# A helical minibinder against a Morganella copper ABC transporter substrate-binding protein

## The target surface

The binder covers a surface of strands and loops on the copper ABC transporter substrate-binding protein from Morganella. This surface offers a hydrophobic patch, accessible backbone groups and several charged side chains. All structures and binding effects described here are predicted by computation, and none is measured in the laboratory.

Target sequence: MRLSLIITLLTGMAAFSLPASANETHHTASAPATAVSQQVTDAVGTVRGIDAKNKKITIDHDAIASLGWPAMRMRFTYTEDAPQFTDLKEGDKVSFSFIQQENISLLQSISVR

Starting binder sequence: PSQEEMLVRMLRDMRGIIQSIQRNMAELEAVLEFEASSDMRRRRAEYYLSRIETKHANLESFARAFRRMLRRYLASQ

Predicted starting complex, target first:
């Protein structure tokens, strides 16, 4: 086994992830967080699952043209226990808004229709 | 946007999810290897695992939607 060669490949990828800030071009995050990456997306759908322990709400959302997303079932994340999130139940028809953070769809607001 | 643009955008979204899973797996690996505090190790491990599981479920949903879109596109050619 060429252990040193394998370590070099894994180290290169791991070092890239660990000191991403030291990896010069990955600091293209210096491109100021474009407003586009934090834009609020509005959507509608039906609640299909609630995982209060992990703060996840599964929603069958309608198509979201602004993102190019067809209708599909997705897990959304909330951060704070607030009645708008904790009072939901399966079958609720909802209007909601979210942002995308590191490929997490983070709920901003949600209300039963 | 054109059907081709929507398909490409969906693929890019899926690639982003995969890359995010890989980053969270690396974080979990580091927690398991280097976090000495039993309480912090449990909390951080659960945090990264939950993120990985959520992204995996969403990646599956994207893949199913992409399959439907691709089939419709190819049938229209």
């Amino acid at each position: 086994m060429r252990l040193s060669l394998i370590i070099t490949l894994l180290t290169g990828m791991a070092a890239f992830s660990l000191p991403a800030s030291a990896n010069e071009t990955h600091h293209t995050a210096s491109a100021p967080a474009t407003a586009v990456s934090q834009q609020v997306t509005d959507a509608v759908g039906t609640v299909r699952g609630i995982d209060a322990k992990n703060k996840k709400i599964t929603i069958d959302h309608d198509a979201i043209a602004s993102l190019g997303w067809p209708a599909m079932r997705m897990r959304f994340t909330y951060t704070e226990d607030a009645p708008q999130f904790t009072d939901l139940k399966e079958g609720d028809k909802v209007s909601f808004s979210f942002i995308q953070q590191e490929n997490i769809s983070l709920l901003q607001s949600i209300s039963v229709r | 946007p054109s059907q081709e643009e929507m398909l490409v955008r969906m693929l890019r979204d899926m690639r982003g999810i995969i890359q995010s899973i890989q980053r969270n797996m690396a974080e979990l690996e580091a927690v398991l290897e280097f976090e000495a505090s039993s309480d912090m190790r449990r909390r951080r491990a659960e945090y990264y695992l939950s993120r990985i599981e959520t992204k995996h479920a969403n990646l599956e949903s994207f893949a199913r939607a992409f399959r439907r879109m691709l089939r419709r596109y190819l049938a229209s050619q």

The target's hydrophobic patch comprises Trp69, Pro70, Met72 and Met74. Beside it lie the strand residues Lys56, Arg73 and Arg75, while a loop bearing Glu102 and Asn103 leads into Ile104. The binder meets this surface with two helices, of which helix 2 supplies most of the contacts. Each mutant is compared with the template, meaning the best design up to that point.

## The Pro70 loop and the neighbouring surface

The M10E mutant is built from the starting design and is predicted to be by far the weaker binder. Met10, on binder helix 1, rests against the ring of target Pro70, whereas the glutamate version cannot be placed reliably on the target. Burying a charge against this nonpolar ring is probably costly.

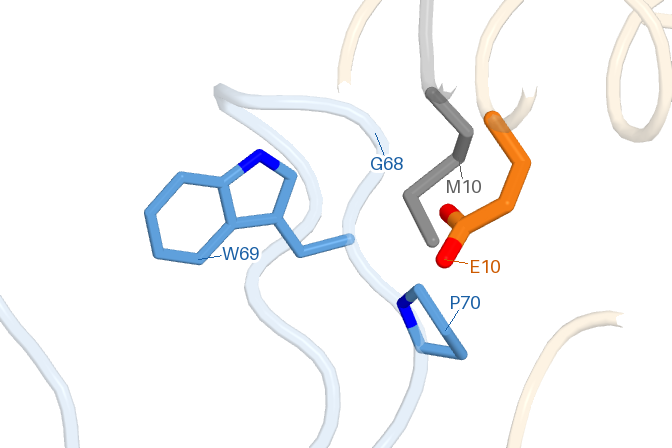
M10E beside target Gly68, Trp69 and Pro70, with the old side chain in gray, the new one in orange and target residues in blue. Each close-up shows one of several predicted models, with close polar atoms joined by dashes; the text goes by what most predictions agree on, which may be fewer bonds.

R9K with S61T: a worse binder in the model. On helix 1, Lys9 forms a hydrogen bond to the backbone of target Leu67, which arginine only grazes. On helix 2, Thr61 keeps serine's bond to the target Arg73 backbone and adds packing against Met72 and Arg73, but binder Asn58 no longer lies against target Arg75. This mutant alone cannot separate the two effects.

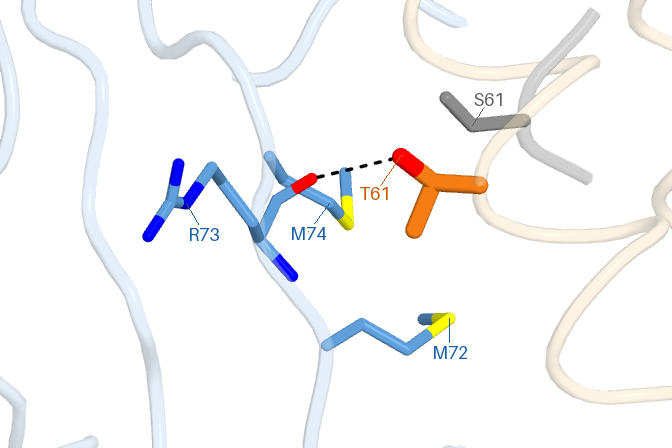
S61T with target Met72, Arg73 and Met74.

For the I17P mutant, the computed result is a loss of binding relative to the template. Both residues merely brush target Asn103, so the contacts do not explain the difference. Proline lacks a backbone amide hydrogen and may distort the middle of helix 1.

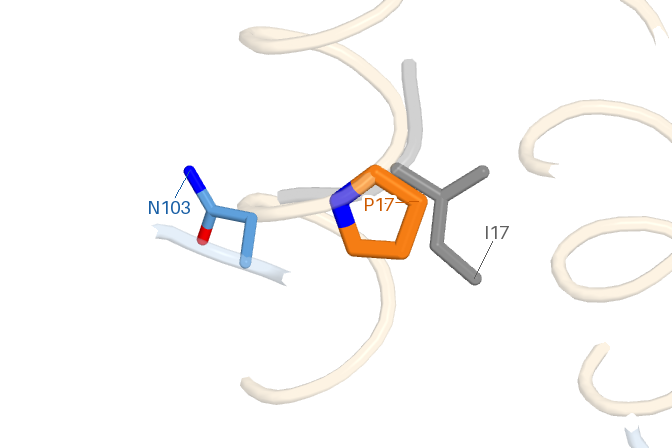
I17P near target Asn103, with the old binder laid onto the new pose.

Built from the same template, T54E is expected to bind much more weakly. Thr54, on binder helix 2, hydrogen-bonds to target Lys56 and nestles against both Lys56 and Arg75. Glutamate might seem suited to these positive neighbours, yet no dependable bound arrangement emerges. The space may need a compact side chain more than a complementary charge.

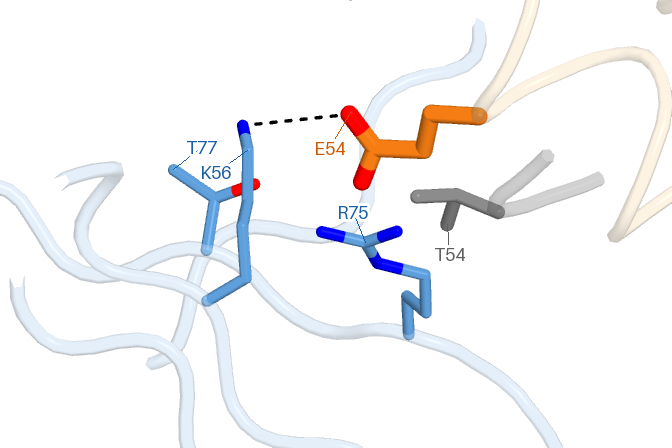
T54E among target Lys56, Arg75 and Thr77.

S61T alone: a far worse predicted binder. Threonine retains the hydrogen bond to the target Arg73 backbone and gains contact with target Met72, but binder Asn58 again loses its packing against target Arg75. The added methyl group plausibly crowds a place where helix 2 runs close to the strand.

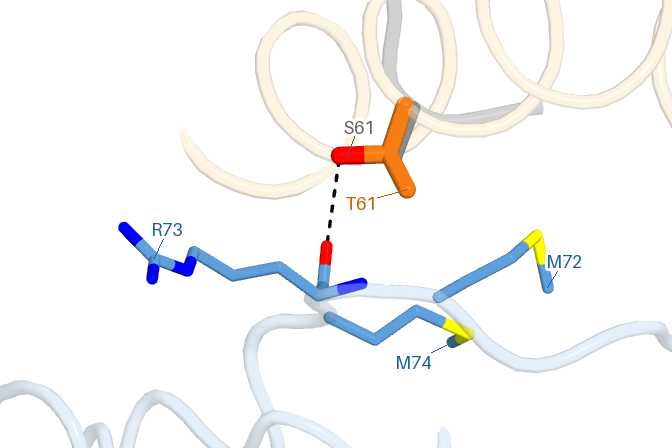
The single replacement S61T beside target Met72, Arg73 and Met74.

When binding is modelled for R68Q, the result is approximate parity with the template. Arg68, on binder helix 2, hydrogen-bonds to the backbone of target Ala71, while glutamine finds no lasting partner. The binder shifts and its Arg9 gains a bond to the target Leu67 backbone, which may offset the loss. The starting design remains the template.

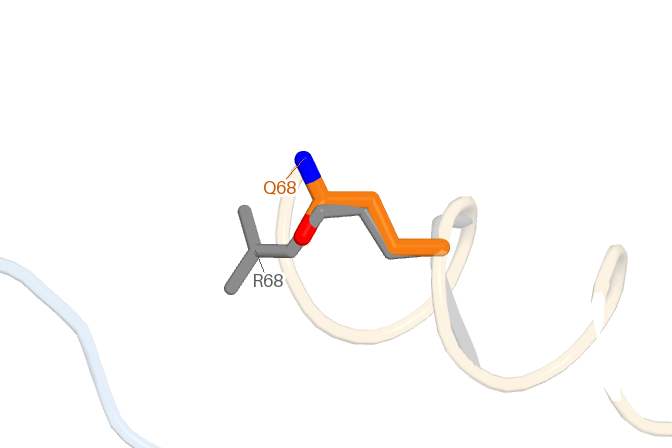
R68Q with the old binder laid onto the new pose and no target residue close enough to draw.

The R9K mutant, made without any other replacement, is predicted to be the stronger binder. Arginine only skims target Ala65 through Gly68, whereas lysine donates a hydrogen bond to the Leu67 backbone. Its smaller charged tip may reach the carbonyl more easily, a benefit that could also explain why S61T costs less when paired with R9K. Lys9 is carried forward in the new template.

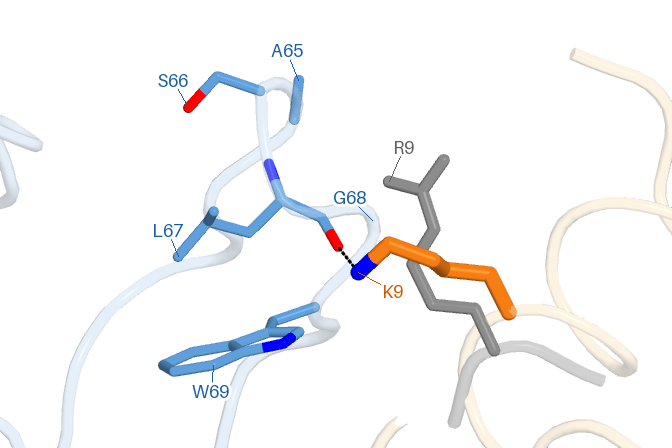
R9K alongside target Ala65, Ser66, Leu67, Gly68 and Trp69.

S61I: a much worse binder by prediction. Isoleucine removes the hydroxyl that bonds to the target Arg73 backbone, and the model finds no convincing complex. Threonine keeps a hydroxyl and also fares badly, so the shared problem is probably extra bulk branching close to the helix backbone.

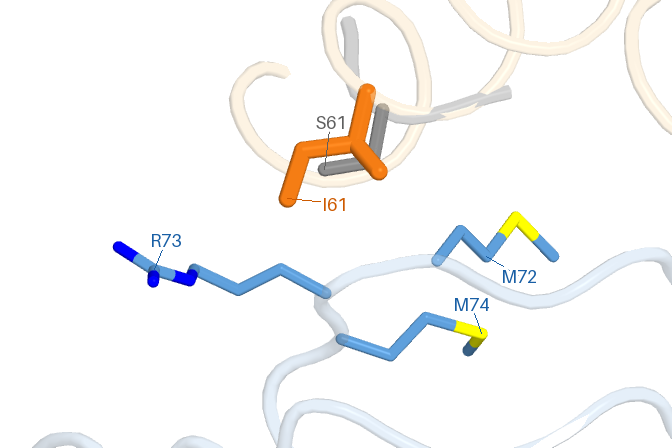
S61I laid onto the earlier design's pose, with target Met72, Arg73 and Met74.

## The periphery of helix 1

For the double mutant carrying E29K and L32F, computed binding is about level with the template. Neither helix 1 position holds a contact with the target before or after replacement. A charge reversal and a larger hydrophobic group thus appear tolerated together, though neither is retained.

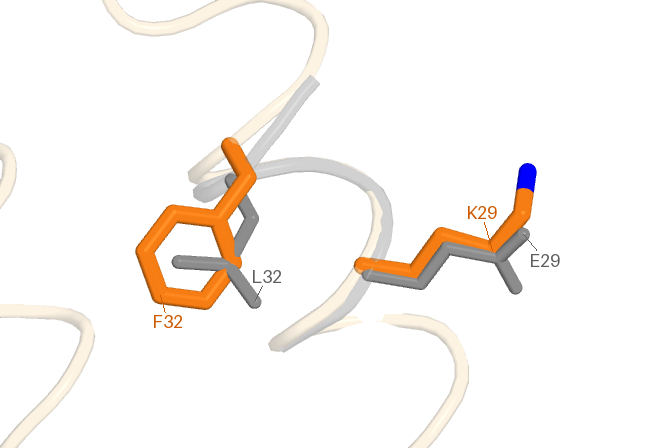
E29K and L32F with the old binder laid onto the new pose and no target residue close enough to draw.

The mutant combining M6K and I18H is modelled as a stronger binder than the template. Both replacements exchange a hydrophobic side chain on helix 1 for a more polar one. Neither position steadily touches the target in either design, so direct contacts leave the gain unexplained, and neither replacement can be credited alone. Both join Lys9 in the template.

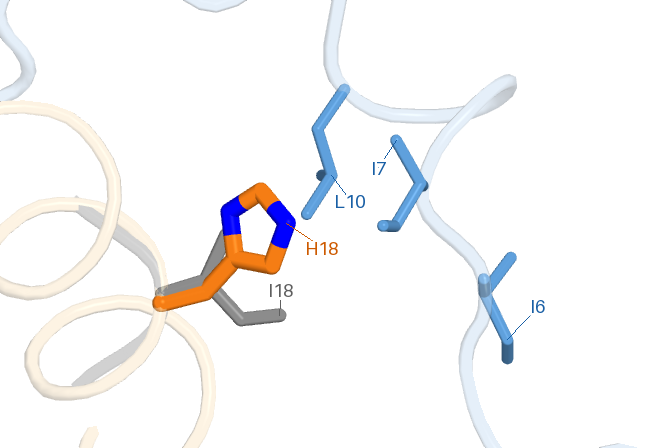
I18H near target Ile6, Ile7 and Leu10, with the old binder laid onto the new pose.

E27R: essentially no change in predicted binding. Glu27 on binder helix 1 has no regular target partner, while arginine forms a salt bridge with target Glu102. An ion pair at the edge of an interface may barely repay the cost of displacing water and ordering a long side chain. The template keeps Glu27.

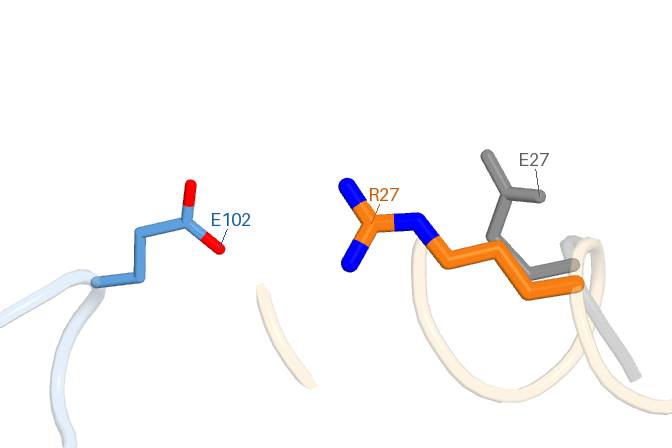
E27R with target Glu102.

## The Trp69 patch and the middle of helix 1

Modelling Q19W together with F62R gives a large loss of binding relative to the template, and no reliable placement on the target. Binder Gln19, on helix 1, makes no sustained contact, but Phe62 on helix 2 sits against target Trp69, Met72 and Met74. Putting a charge into that hydrophobic patch is the likelier cause, although a contribution from the new tryptophan cannot be excluded.

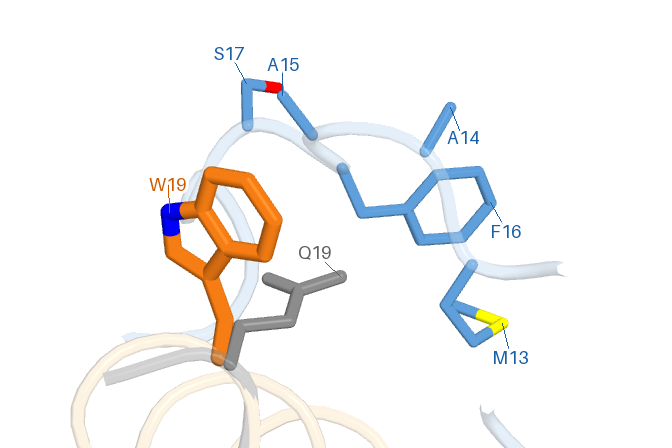
Q19W laid onto the earlier design's pose, near target Met13 through Ser17.

The F62M mutant is predicted to be neither stronger nor weaker than the template. Methionine covers the same target residues, Trp69, Met72 and Met74, and binder Met10 gains contact with target Met72. The patch appears to accept a sizeable nonpolar group with or without an aromatic ring. Phe62 stays in the template.

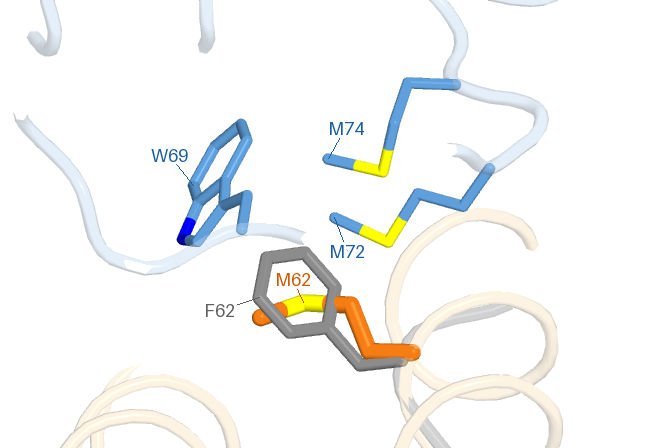
F62M against target Trp69, Met72 and Met74.

S20T with Q22F: a worse binder as computed. Ser20 on binder helix 1 hydrogen-bonds to the target Glu102 backbone and lies against Asn103, but threonine scarcely reaches either. Position 22 makes no persistent contact in either form. Elsewhere, binder Arg51 loses its salt bridge to target Glu102, and binder Thr54 its hydrogen bond to target Lys56. Binder Lys55 switches from the backbone of target Glu102 to that of Asn103, and the binder Gly16 backbone also bonds to Asn103. Threonine's methyl group may unsettle this polar network, but its effect is not isolated.

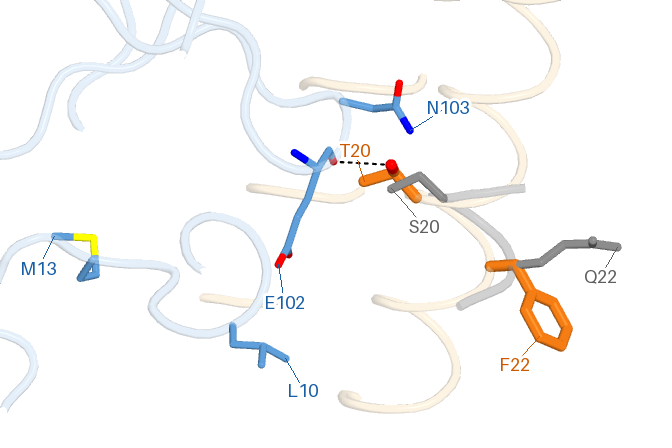
S20T and Q22F with target Leu10, Met13, Glu102 and Asn103.

For Q19N, the binding prediction comes out about even with the template. The replacement shortens an amide side chain on helix 1, and neither version engages the target consistently, so there is probably little to gain or lose. Gln19 is kept.

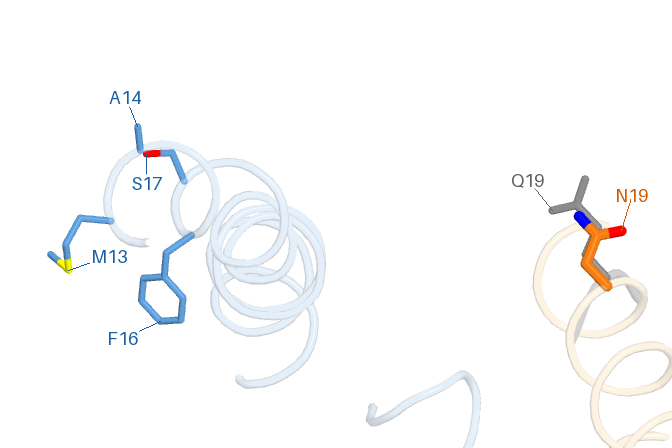
Q19N near target Met13, Ala14, Phe16 and Ser17.

## The Glu102 to Ile104 segment and the interface rim

The K55L mutant, built from the template, is predicted to be much the stronger binder. Lys55 on binder helix 2 hydrogen-bonds to the target Glu102 backbone and leans on Ile104. Leucine gives up that bond and fits against both Asn103 and Ile104. Target Asn103 also gains packing from binder Ile17 and a hydrogen bond from binder Ser20, while binder Thr54 loses its packing against target Lys56. Leucine probably avoids the cost of partly burying a charge and lets the loop settle against both helices. Leu55 enters the template.

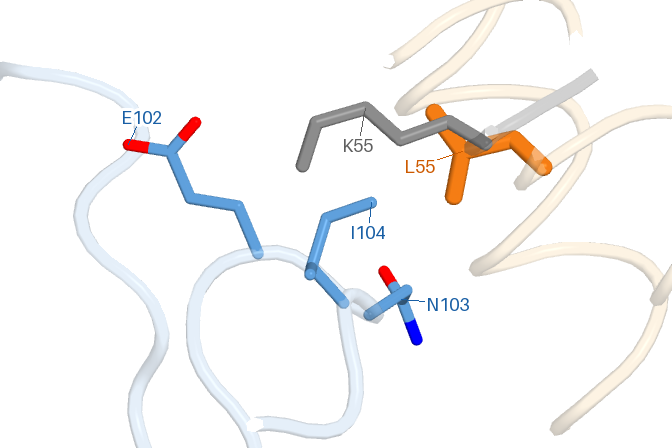
K55L beside target Glu102, Asn103 and Ile104.

R68L: no appreciable change in expected binding. Leucine gives up arginine's hydrogen bond to the target Ala71 backbone and makes no stable contact in its place. Packing also lapses between binder Thr54 and target Ile104, and between binder Ala65 and target Met72. Together with R68Q, this suggests that the bond to Ala71 contributes little. The template is unchanged.

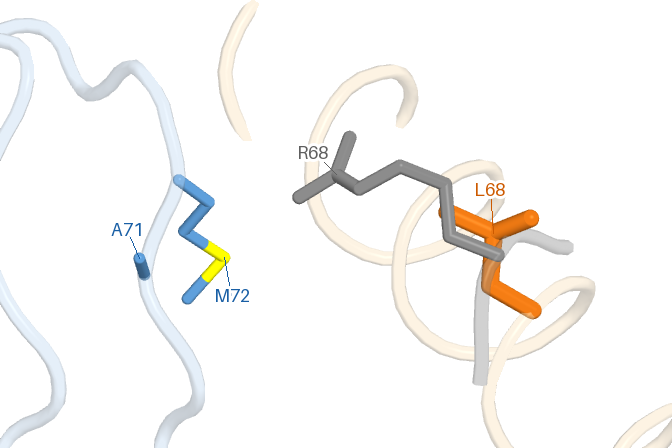
R68L near target Ala71 and Met72.

When L55V is examined, the result is a predicted loss of binding relative to the template. Valine still touches target Ile104 but no longer packs against Asn103. The binder shifts, and its Ser20 loses the hydrogen bond to target Asn103. Valine is nonpolar but shorter than leucine, so reach seems to matter here as well as hydrophobicity. Leu55 is retained.

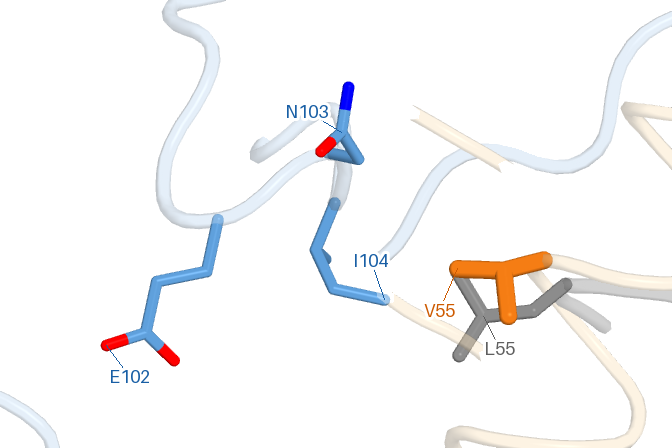
L55V with target Glu102, Asn103 and Ile104.

Made from the same template, the E27I mutant is computed to bind about equally well. Neither side chain at this helix 1 position stays in contact with the target, although binder Arg23 gains a salt bridge to target Glu102. As with E27R, a further ion pair to that glutamate appears to add little, and the replacement is not kept.

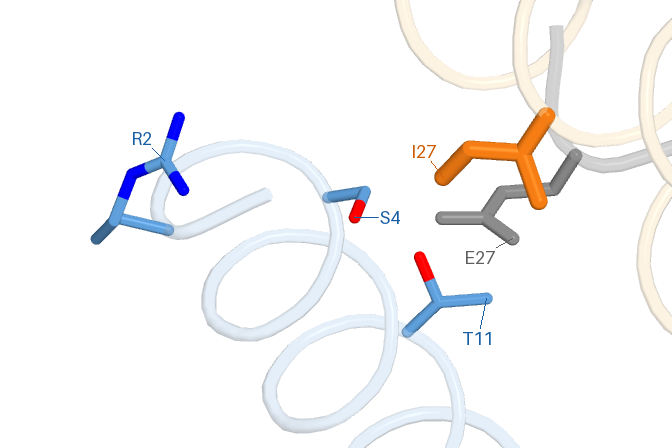
E27I with target Arg2, Ser4 and Thr11.

## The whole interface

The best design carries M6K, R9K, I18H and K55L. It is predicted to bind far better than the starting design, and its interface is modelled with confidence.

Final binder sequence: PSQEEKLVKMLRDMRGIHQSIQRNMAELEAVLEFEASSDMRRRRAEYYLSRIETLHANLESFARAFRRMLRRYLASQ

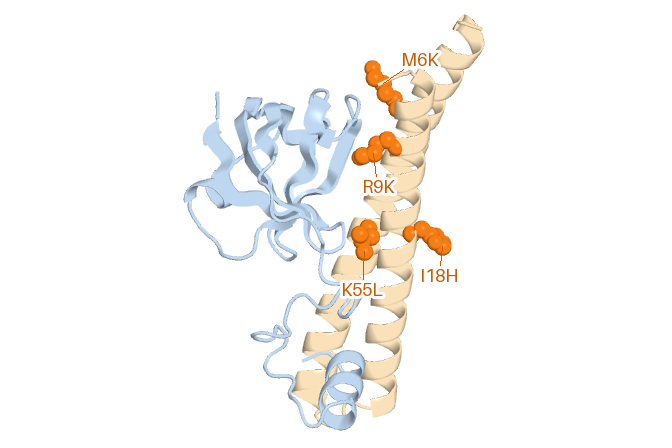
The whole final complex, with the target in pale blue, the binder in pale orange and side chains that differ from the start as orange spheres.

The predictions favor nonpolar side chains over the target's hydrophobic patch. Binder Met10 and Met69 cover target Pro70, binder Ala65 meets target Met72, and phenylalanine or methionine at binder position 62 spans target Trp69, Met72 and Met74. Against target Asn103 and Ile104, they favor leucine at binder position 55 over either lysine or valine, with binder Ile17 packing alongside.

Where the binder closely approaches the target's polar groups, the models favor keeping compact hydrogen-bonding residues. Binder Ser61 and Asn58 engage the backbones of target Arg73 and Arg75, respectively, binder Thr54 bonds to target Lys56, and binder Ser20 holds the target's Glu102 and Asn103. Lysine is preferred to arginine at binder position 9, facing the target Leu67 backbone. Binder Asp13 and Arg51 maintain polar contacts with target Trp69 and Glu102, although they, like Asn58, are never varied. Binder Lys6 and His18 are favored as a pair, for reasons the contacts do not reveal.

The predictions argue against charge on the hydrophobic patch, branched side chains at binder position 61, glutamate at position 54 and proline in the middle of helix 1. They are largely indifferent to the hydrogen bond from binder position 68 and to extra salt bridges with target Glu102. Overall, they favor hydrophobic groups of the right length, flanked by polar side chains that meet the target backbone without crowding it.